Scientist: The target is angiotensin-converting enzyme 2 from Musa, with this sequence: MGESSSSASYIRTVQHLIEQCLLFRMSKEECMEALAKHADIKSVITSTVWKELEKENGEFFQAYMKEQEEKAMEVEAAQRMQKILTELASKDYDKEE

The starting nanobody, numbered sequentially along its chain, is: QVQLVESGGRLVQTGGSLRLSCAASGDTRLILYMGWFRQAPGKEREFVAAISTLSGTTYYADSVAGRFTISRDNAKNTVALQMNSLKPEDTAIYYCAATKLRRYSGGEIYWGQGTQVTVSS

Here is the predicted structure of the unmutated complex.
Amino acid sequence: MGESSSSASYIRTVQHLIEQCLLFRMSKEECMEALAKHADIKSVITSTVWKELEKENGEFFQAYMKEQEEKAMEVEAAQRMQKILTELASKDYDKEE
Amino acid sequence: QVQLVESGGRLVQTGGSLRLSCAASGDTRLILYMGWFRQAPGKEREFVAAISTLSGTTYYADSVAGRFTISRDNAKNTVALQMNSLKPEDTAIYYCAATKLRRYSGGEIYWGQGTQVTVSS
């Protein structure tokens, strides 16, 4: 009886931690890595709980994943621009030397 | 944009029960938590109860634990607060709140207009 209660409590904790990762706009993979590293939760457990939440909340996760993809494309574009600008600045600096 | 509309506040006797309801409309897809706060005259707004839209996990302030029950109906984006064993100190304006994920990081809180609950001796 108490041992079942412990298992239910553990799952609720994993769900809560996933919800915190969603607030930080983490991907599933980022969430799995963070919980393994910082909370000592095996990645398979995080993945399983994430999949169950996704199954029960399809519209939420569809919107979340769509915005995640859009964010990733924006970040990638900004990183490419910054890399180009940094390389150009480095070339100008090297010429002046 | 999210709109929240509360209903059900009224005058009740000490020891009585009351059910509040809140309906969410607009762009509700990334709402993570829904819940209730309350504000008594001359006091700061305080947390009462919340529910995760994903897991259904419920959270309660110590002052209401065991007396209040929060529940949701996902088909209607509606949450309810069942209030039992009411006390005069439960007298307040009750506000529905929703936390919606922001595009980049964090949550954005939306508030309803409030519904008055008065508990008489």

All structures and binding effects here are predicted by computation rather than measured.

The first trial is Gly106Val in CDR3, where the glycine makes a backbone-to-backbone hydrogen bond with the target's Leu23. What happens?

Colleague: Predicted affinity falls sharply, and no reliable binding pose emerges. Such a close backbone approach may leave no room for a branched side chain. The starting design remains the baseline.

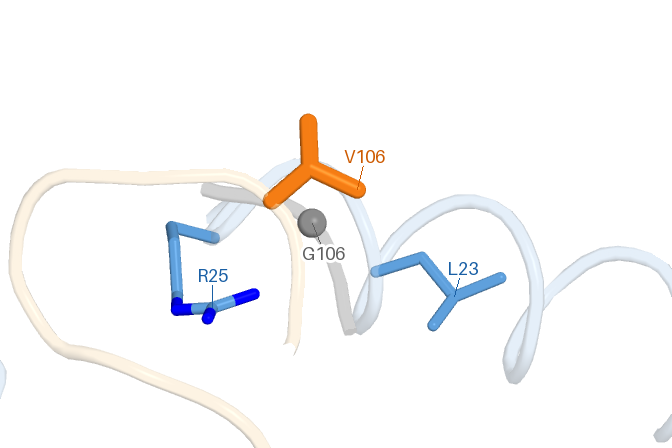
Gly106Val beside the target's Leu23 and Arg25, with the old side chain gray, the new one orange and target residues blue. The close-ups each come from a single predicted structure, whose polar contacts are dashed; some don't hold up in repeat predictions, and the text doesn't count them.

Scientist: What about Tyr104Asp in CDR3? The tyrosine rests against the target's Lys71 and hydrogen-bonds to Glu74.

Colleague: Predicted affinity rises, making this the new baseline. Asp104 forms a backbone hydrogen bond with Lys71, while the binder's Arg103 loses its own to the target's Arg25. That exchange doesn't clearly explain the gain.

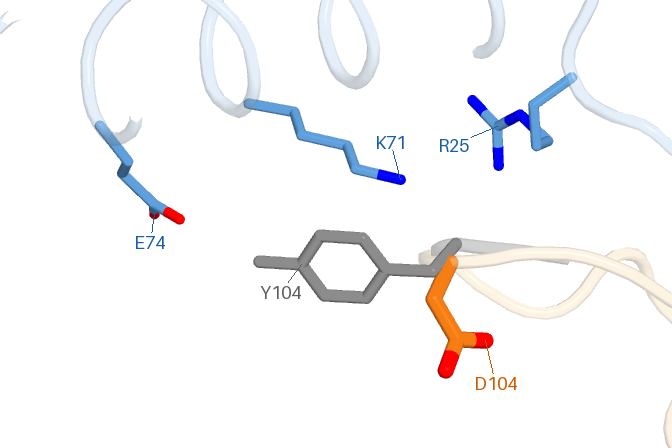
Tyr104Asp with the target's Arg25, Lys71 and Glu74.

Scientist: In CDR2, Leu54 lies against the target's Asn57, Phe60 and Phe61, with a backbone hydrogen bond to that asparagine. How does Leu54Phe do?

Colleague: There is a large decrease in predicted affinity, and the model cannot place the binder with confidence. Phenylalanine is also hydrophobic, but its rigid ring is probably too bulky for the space leucine fills. Leu54 stays.

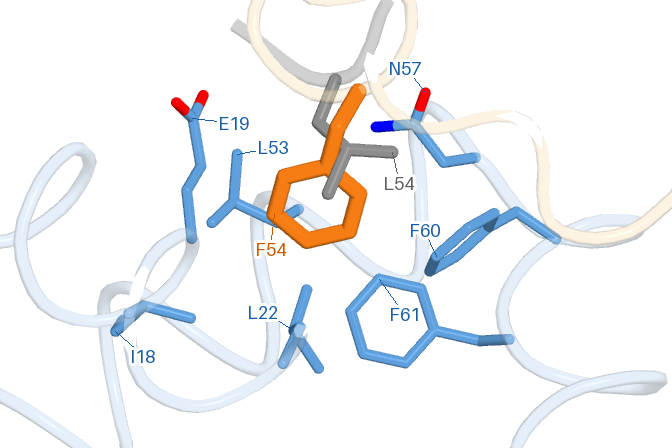
Leu54Phe among target residues including Leu53, Asn57, Phe60 and Phe61.

Scientist: Next is Ser52Ile/Ser105Arg. Ser52 in CDR2 hydrogen-bonds to the target's Glu19, and Ser105 in CDR3 only grazes its Leu23, Phe24 and Arg25.

Colleague: Predicted affinity falls steeply, with no dependable pose, so the baseline holds. Isoleucine has no hydroxyl to offer Glu19, and arginine could bring positive charge near Arg25. Either might be responsible.

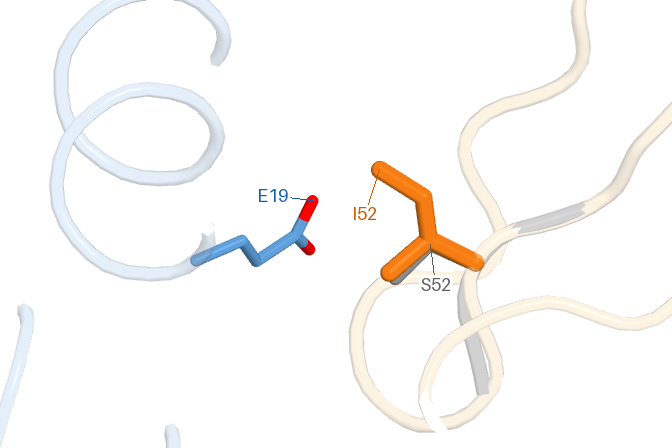
Ser52Ile near the target's Glu19, with the variant laid onto the baseline's pose.

Scientist: And Arg102Thr/Ser105Asp, both in CDR3? Arg102 has a backbone hydrogen bond to the target's Arg25, and Ser105 has those same glancing contacts.

Colleague: This pair increases predicted affinity and becomes the baseline. Thr102 keeps the backbone bond, and Asp105 settles against the target's Phe24. A less positive loop may sit more comfortably beside Arg25, though neither replacement can be credited alone.

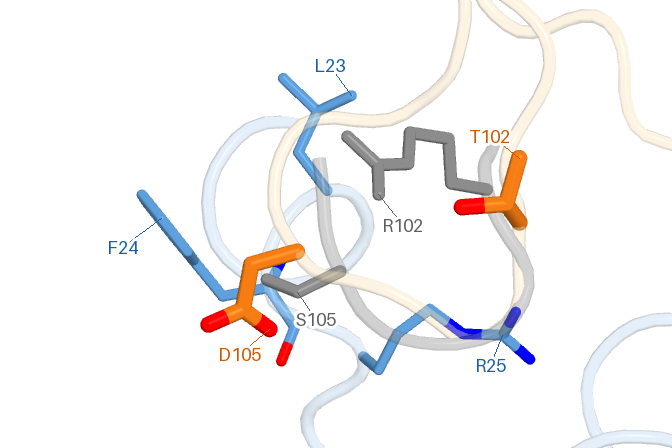
Arg102Thr/Ser105Asp with the target's Leu23, Phe24 and Arg25.

Scientist: In CDR1, Leu30 contacts the target's Phe60, Ala63, Tyr64 and Glu67, while Ile31 just brushes Phe60. What comes of Leu30Ile/Ile31Phe?

Colleague: Predicted affinity decreases greatly, and the binder's placement becomes uncertain. Isoleucine branches closer to the backbone than leucine and may fit this helix face poorly, or the new ring may crowd the loop. Neither is kept.

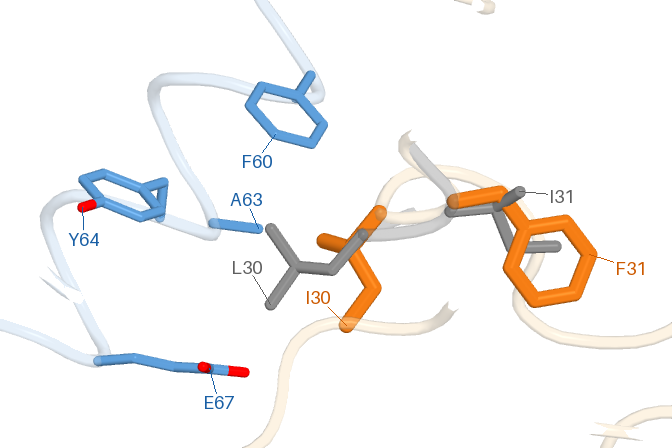
Leu30Ile/Ile31Phe with the target's Phe60, Ala63, Tyr64 and Glu67.

Scientist: Also in CDR1, consider Leu32Asp/Tyr33Ala. Leu32 touches the target's Glu19 and Leu23. Tyr33 leans on Glu19 and hydrogen-bonds to it and Gln20.

Colleague: The baseline stands, because predicted affinity falls a long way and no credible pose is found. Aspartate would put negative charge beside Glu19, and alanine offers neither tyrosine's ring nor its hydroxyl. Both are plausible causes.

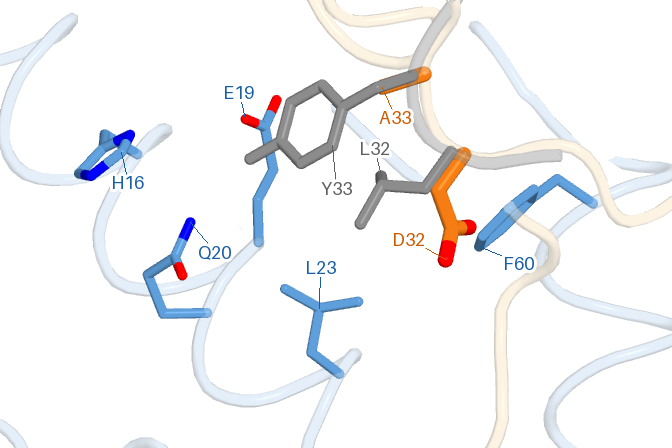
Leu32Asp/Tyr33Ala laid onto the baseline's pose, near the target's His16, Glu19, Gln20, Leu23 and Phe60.

Scientist: How about Thr57Asn/Asp105Ile? The binder's Thr57, in CDR2, hardly reaches the target's Arg12 and Gln15, and Asp105 sits against its Phe24.

Colleague: Predicted affinity increases, and both replacements enter the baseline. The binder's Asn57 now rests on Arg12 and hydrogen-bonds to its backbone and to Gln15. Ile105 keeps the Phe24 contact. An amide suits those polar partners and a hydrocarbon suits an aromatic ring, so either or both may help.

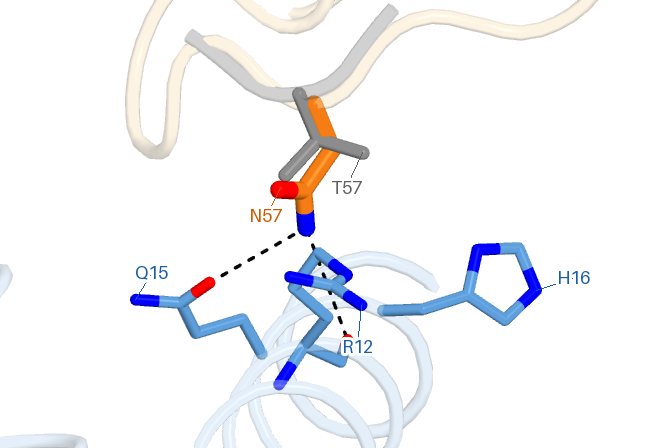
Thr57Asn with the target's Arg12, Gln15 and His16.

Scientist: In this baseline, Asp104 has only a faint contact with the target's Arg25. What does Asp104His do?

Colleague: Predicted affinity is essentially unchanged, so aspartate stays. His104 skims the target's Leu23, and the binder's Ile105 picks up contact with Arg25. The negative charge at 104 appears dispensable.

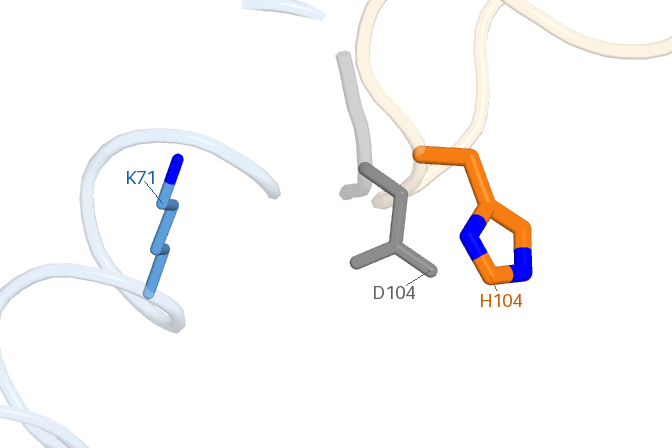
Asp104His shown with the target's Lys71.

Scientist: Then Leu30Phe/Thr102Pro. Leu30 now lies on the target's Phe60, Ala63 and Tyr64, and Thr102 bonds to its Arg25 through the backbone.

Colleague: Predicted affinity falls heavily, and the pair is dropped. Phe30 adds contact with the target's Glu67, while Pro102 keeps the backbone bond and touches Leu23. However, the binder's Arg103 loses its salt bridges to the target's Glu70 and Glu74, and Leu32 leaves the target's Phe60. The larger ring or the stiffer backbone may shift the loops, costing more than the new contacts return.

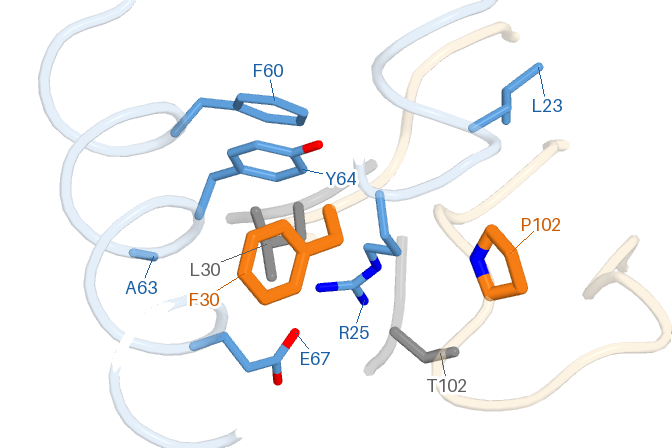
Leu30Phe/Thr102Pro with the target's Leu23, Arg25, Phe60, Ala63, Tyr64 and Glu67.

Scientist: What of Asn57Arg/Thr102Asn? The binder's Asn57 lies on the target's Arg12 and bonds to its backbone and Gln15, while Thr102 holds Arg25.

Colleague: A large fall in predicted affinity leaves the baseline as it is. Arg57 retains only the bond to Arg12's backbone, and Asn102 scarcely meets Arg25. The binder's Ile105 also comes off the target's Phe24, and Gly106 loses its bond to Leu23. CDR3 seems to loosen, and arginine may be a poor neighbor for Arg12, but the effects can't be separated.

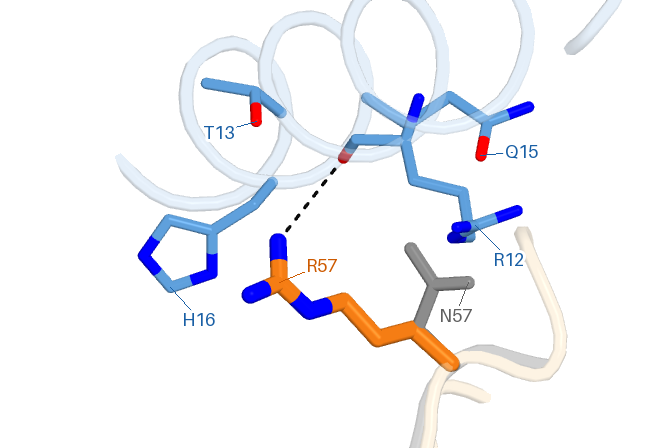
Asn57Arg with the target's Arg12, Thr13, Gln15 and His16.

Scientist: Next comes Arg29Tyr/Leu101Glu. Arg29 in CDR1 lightly touches the target's Phe60 and Ala63. Leu101 in CDR3 nestles among its Leu22, Leu23, Phe60 and Tyr64.

Colleague: Predicted affinity decreases sharply, so neither is carried forward. Tyr29 rests on Ala63. Glu101 gains a salt bridge with the target's Arg25, but gives up Leu22 and Phe60 and comes near the like-charged Glu67. The binder's Arg103 loses the target's Glu70 and approaches Arg25, another like charge. Putting an acid into a hydrophobic patch is the likelier cause, although it isn't isolated here.

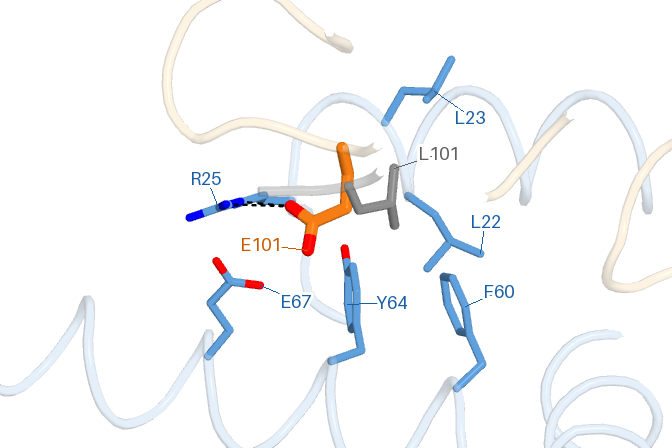
Leu101Glu with the target's Leu22, Leu23, Arg25, Phe60, Tyr64 and Glu67.

Scientist: And Tyr33Asn/Asn57Leu? Tyr33 hydrogen-bonds to the target's Glu19 and Gln20, and the binder's Asn57 does so to Gln15 and the backbone of Arg12.

Colleague: Here predicted affinity falls far below the baseline, which stays. Asn33 makes no lasting contact with the target, probably because it is too short. Leu57 lies along Arg12, Gln15 and His16 but forms no hydrogen bonds. Polar anchoring to this helix is lost at both positions, and added Glu19 contacts from the binder's Leu54 and Ser55 apparently don't compensate.

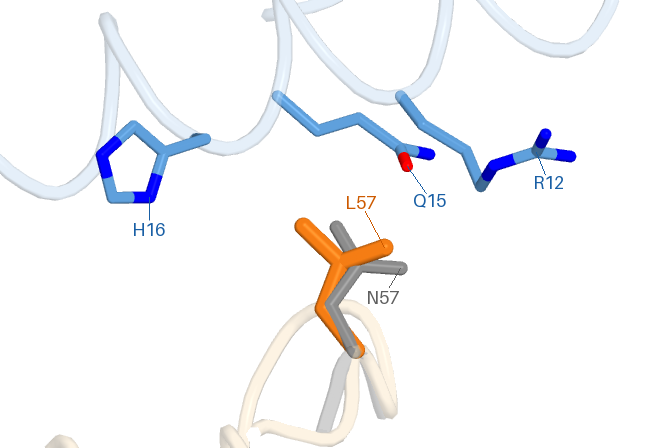
Asn57Leu with the target's Arg12, Gln15 and His16.

Scientist: What does Thr102Ile do by itself? The threonine's contact is still its backbone bond to the target's Arg25.

Colleague: Predicted affinity decreases, so threonine is retained. Ile102 preserves that bond, and the binder's Ser55 even gains a backbone bond to the target's Glu19. The contacts don't account for the loss. Perhaps a small, polar, branched residue best supports the loop here.

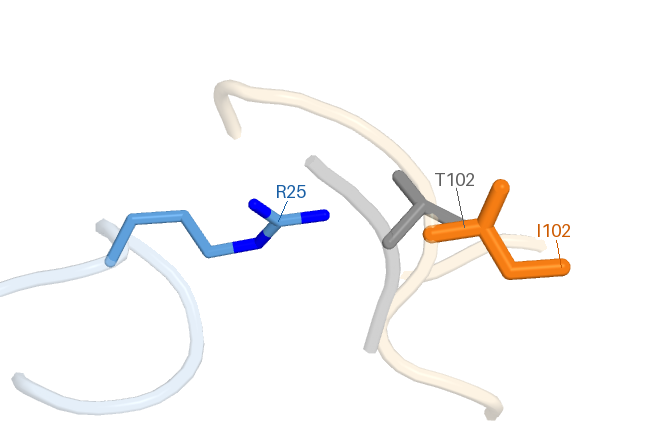
Thr102Ile beside the target's Arg25.

Scientist: Asp104Gly removes the side chain from a residue that only skirts the target's Arg25. How does it compare?

Colleague: Predicted affinity stays about level, and the baseline keeps Asp104. Glycine has similarly slight contact with Arg25. Together with the histidine result, this suggests the side chain contributes little directly.

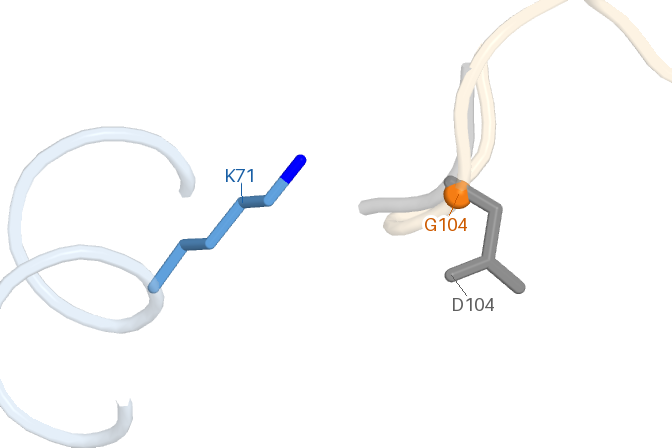
Asp104Gly shown with the target's Lys71.

Scientist: Now Leu30Arg/Ser55Lys. Leu30 covers the target's Phe60, Ala63 and Tyr64. Ser55 in CDR2 touches its Gln15 and hydrogen-bonds to Glu19.

Colleague: Predicted affinity falls drastically, without a trustworthy pose, and the pair is set aside. Positive charges might seem to suit the nearby glutamates. But arginine would sit on a largely hydrophobic surface, and lysine may be too long for serine's place beside Glu19. Either could disrupt the fit.

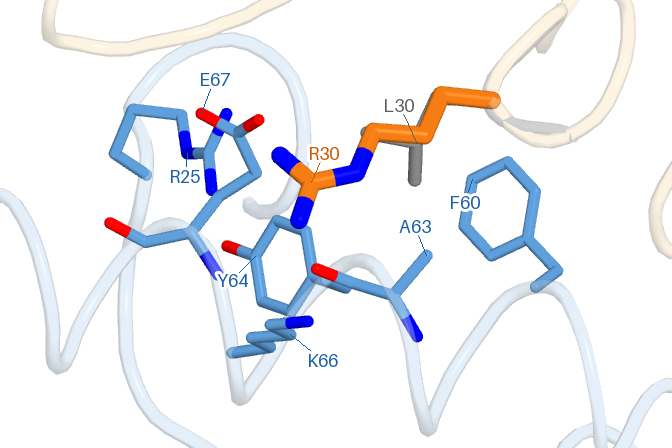
Leu30Arg laid onto the baseline's pose, near target residues including Phe60, Ala63, Tyr64 and Glu67.

Scientist: What about Leu32Val/Asp104Tyr? Leu32 currently contacts the target's Glu19, Leu23 and Phe60, while Asp104 stays at the fringe of Arg25.

Colleague: There is little change in predicted affinity, so the baseline holds. Val32 keeps the same partners, and Tyr104 just brushes Leu23. The binder's Tyr33 gains a hydrogen bond to the target's His16, while its Leu54 and Leu101 lose the target's Phe61 and Phe60, respectively. These and other shifts may cancel out. Tyrosine's return brings no net penalty in this pair, so the earlier gain from Tyr104Asp may depend on its surroundings.

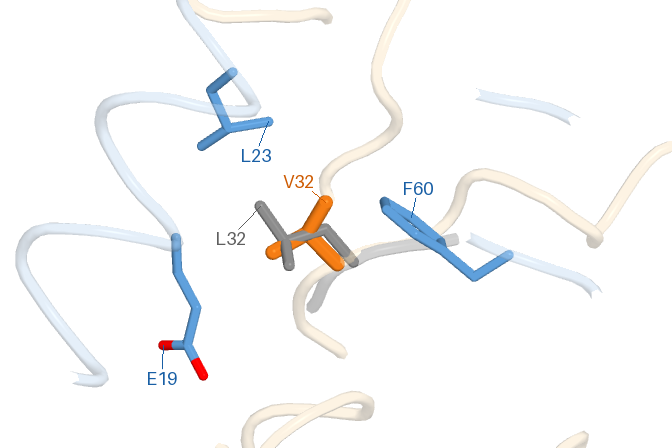
Leu32Val with the target's Glu19, Leu23 and Phe60.

Scientist: Which design is best overall?

Colleague: The one carrying Thr57Asn/Arg102Thr/Tyr104Asp/Ser105Ile. Its predicted affinity is far above the starting design's, and its interface is modelled with confidence. Its sequence is: QVQLVESGGRLVQTGGSLRLSCAASGDTRLILYMGWFRQAPGKEREFVAAISTLSGNTYYADSVAGRFTISRDNAKNTVALQMNSLKPEDTAIYYCAATKLTRDIGGEIYWGQGTQVTVSS

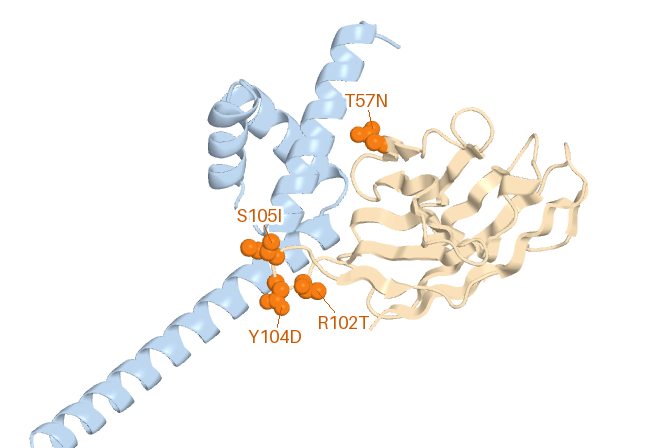
The whole final complex, with the target pale blue, the binder pale orange and side chains that differ from the start as orange spheres.

Scientist: So what does this target want from a binder?

Colleague: The predictions favor aliphatic side chains on the patch around the target's Leu22, Leu23, Phe60, Phe61 and Tyr64. The binder supplies leucines at 30, 32, 54 and 101, with valine apparently tolerated at 32.

Along the target's helix from Arg12 to Gln20, they favor neutral hydrogen-bonding groups. The binder's Tyr33, Ser52 and Ser55 surround Glu19, its Asn57 engages Arg12 and Gln15, and its Tyr59 meets His16.

In CDR3, they favor Thr102 and Gly106 for backbone bonds to the target's Arg25 and Leu23, Ile105 against Phe24, and Arg103 for salt bridges with Glu67, Glu70 and Glu74. Position 104 accepts varied side chains.

They disfavor phenylalanine at 54, valine at 106 and isoleucine at 102. With less certainty, since those replacements came in pairs, they also argue against charges on the hydrophobic patch, shortening Tyr33, and swapping the binder's serines or Asn57 for greasy or long basic residues.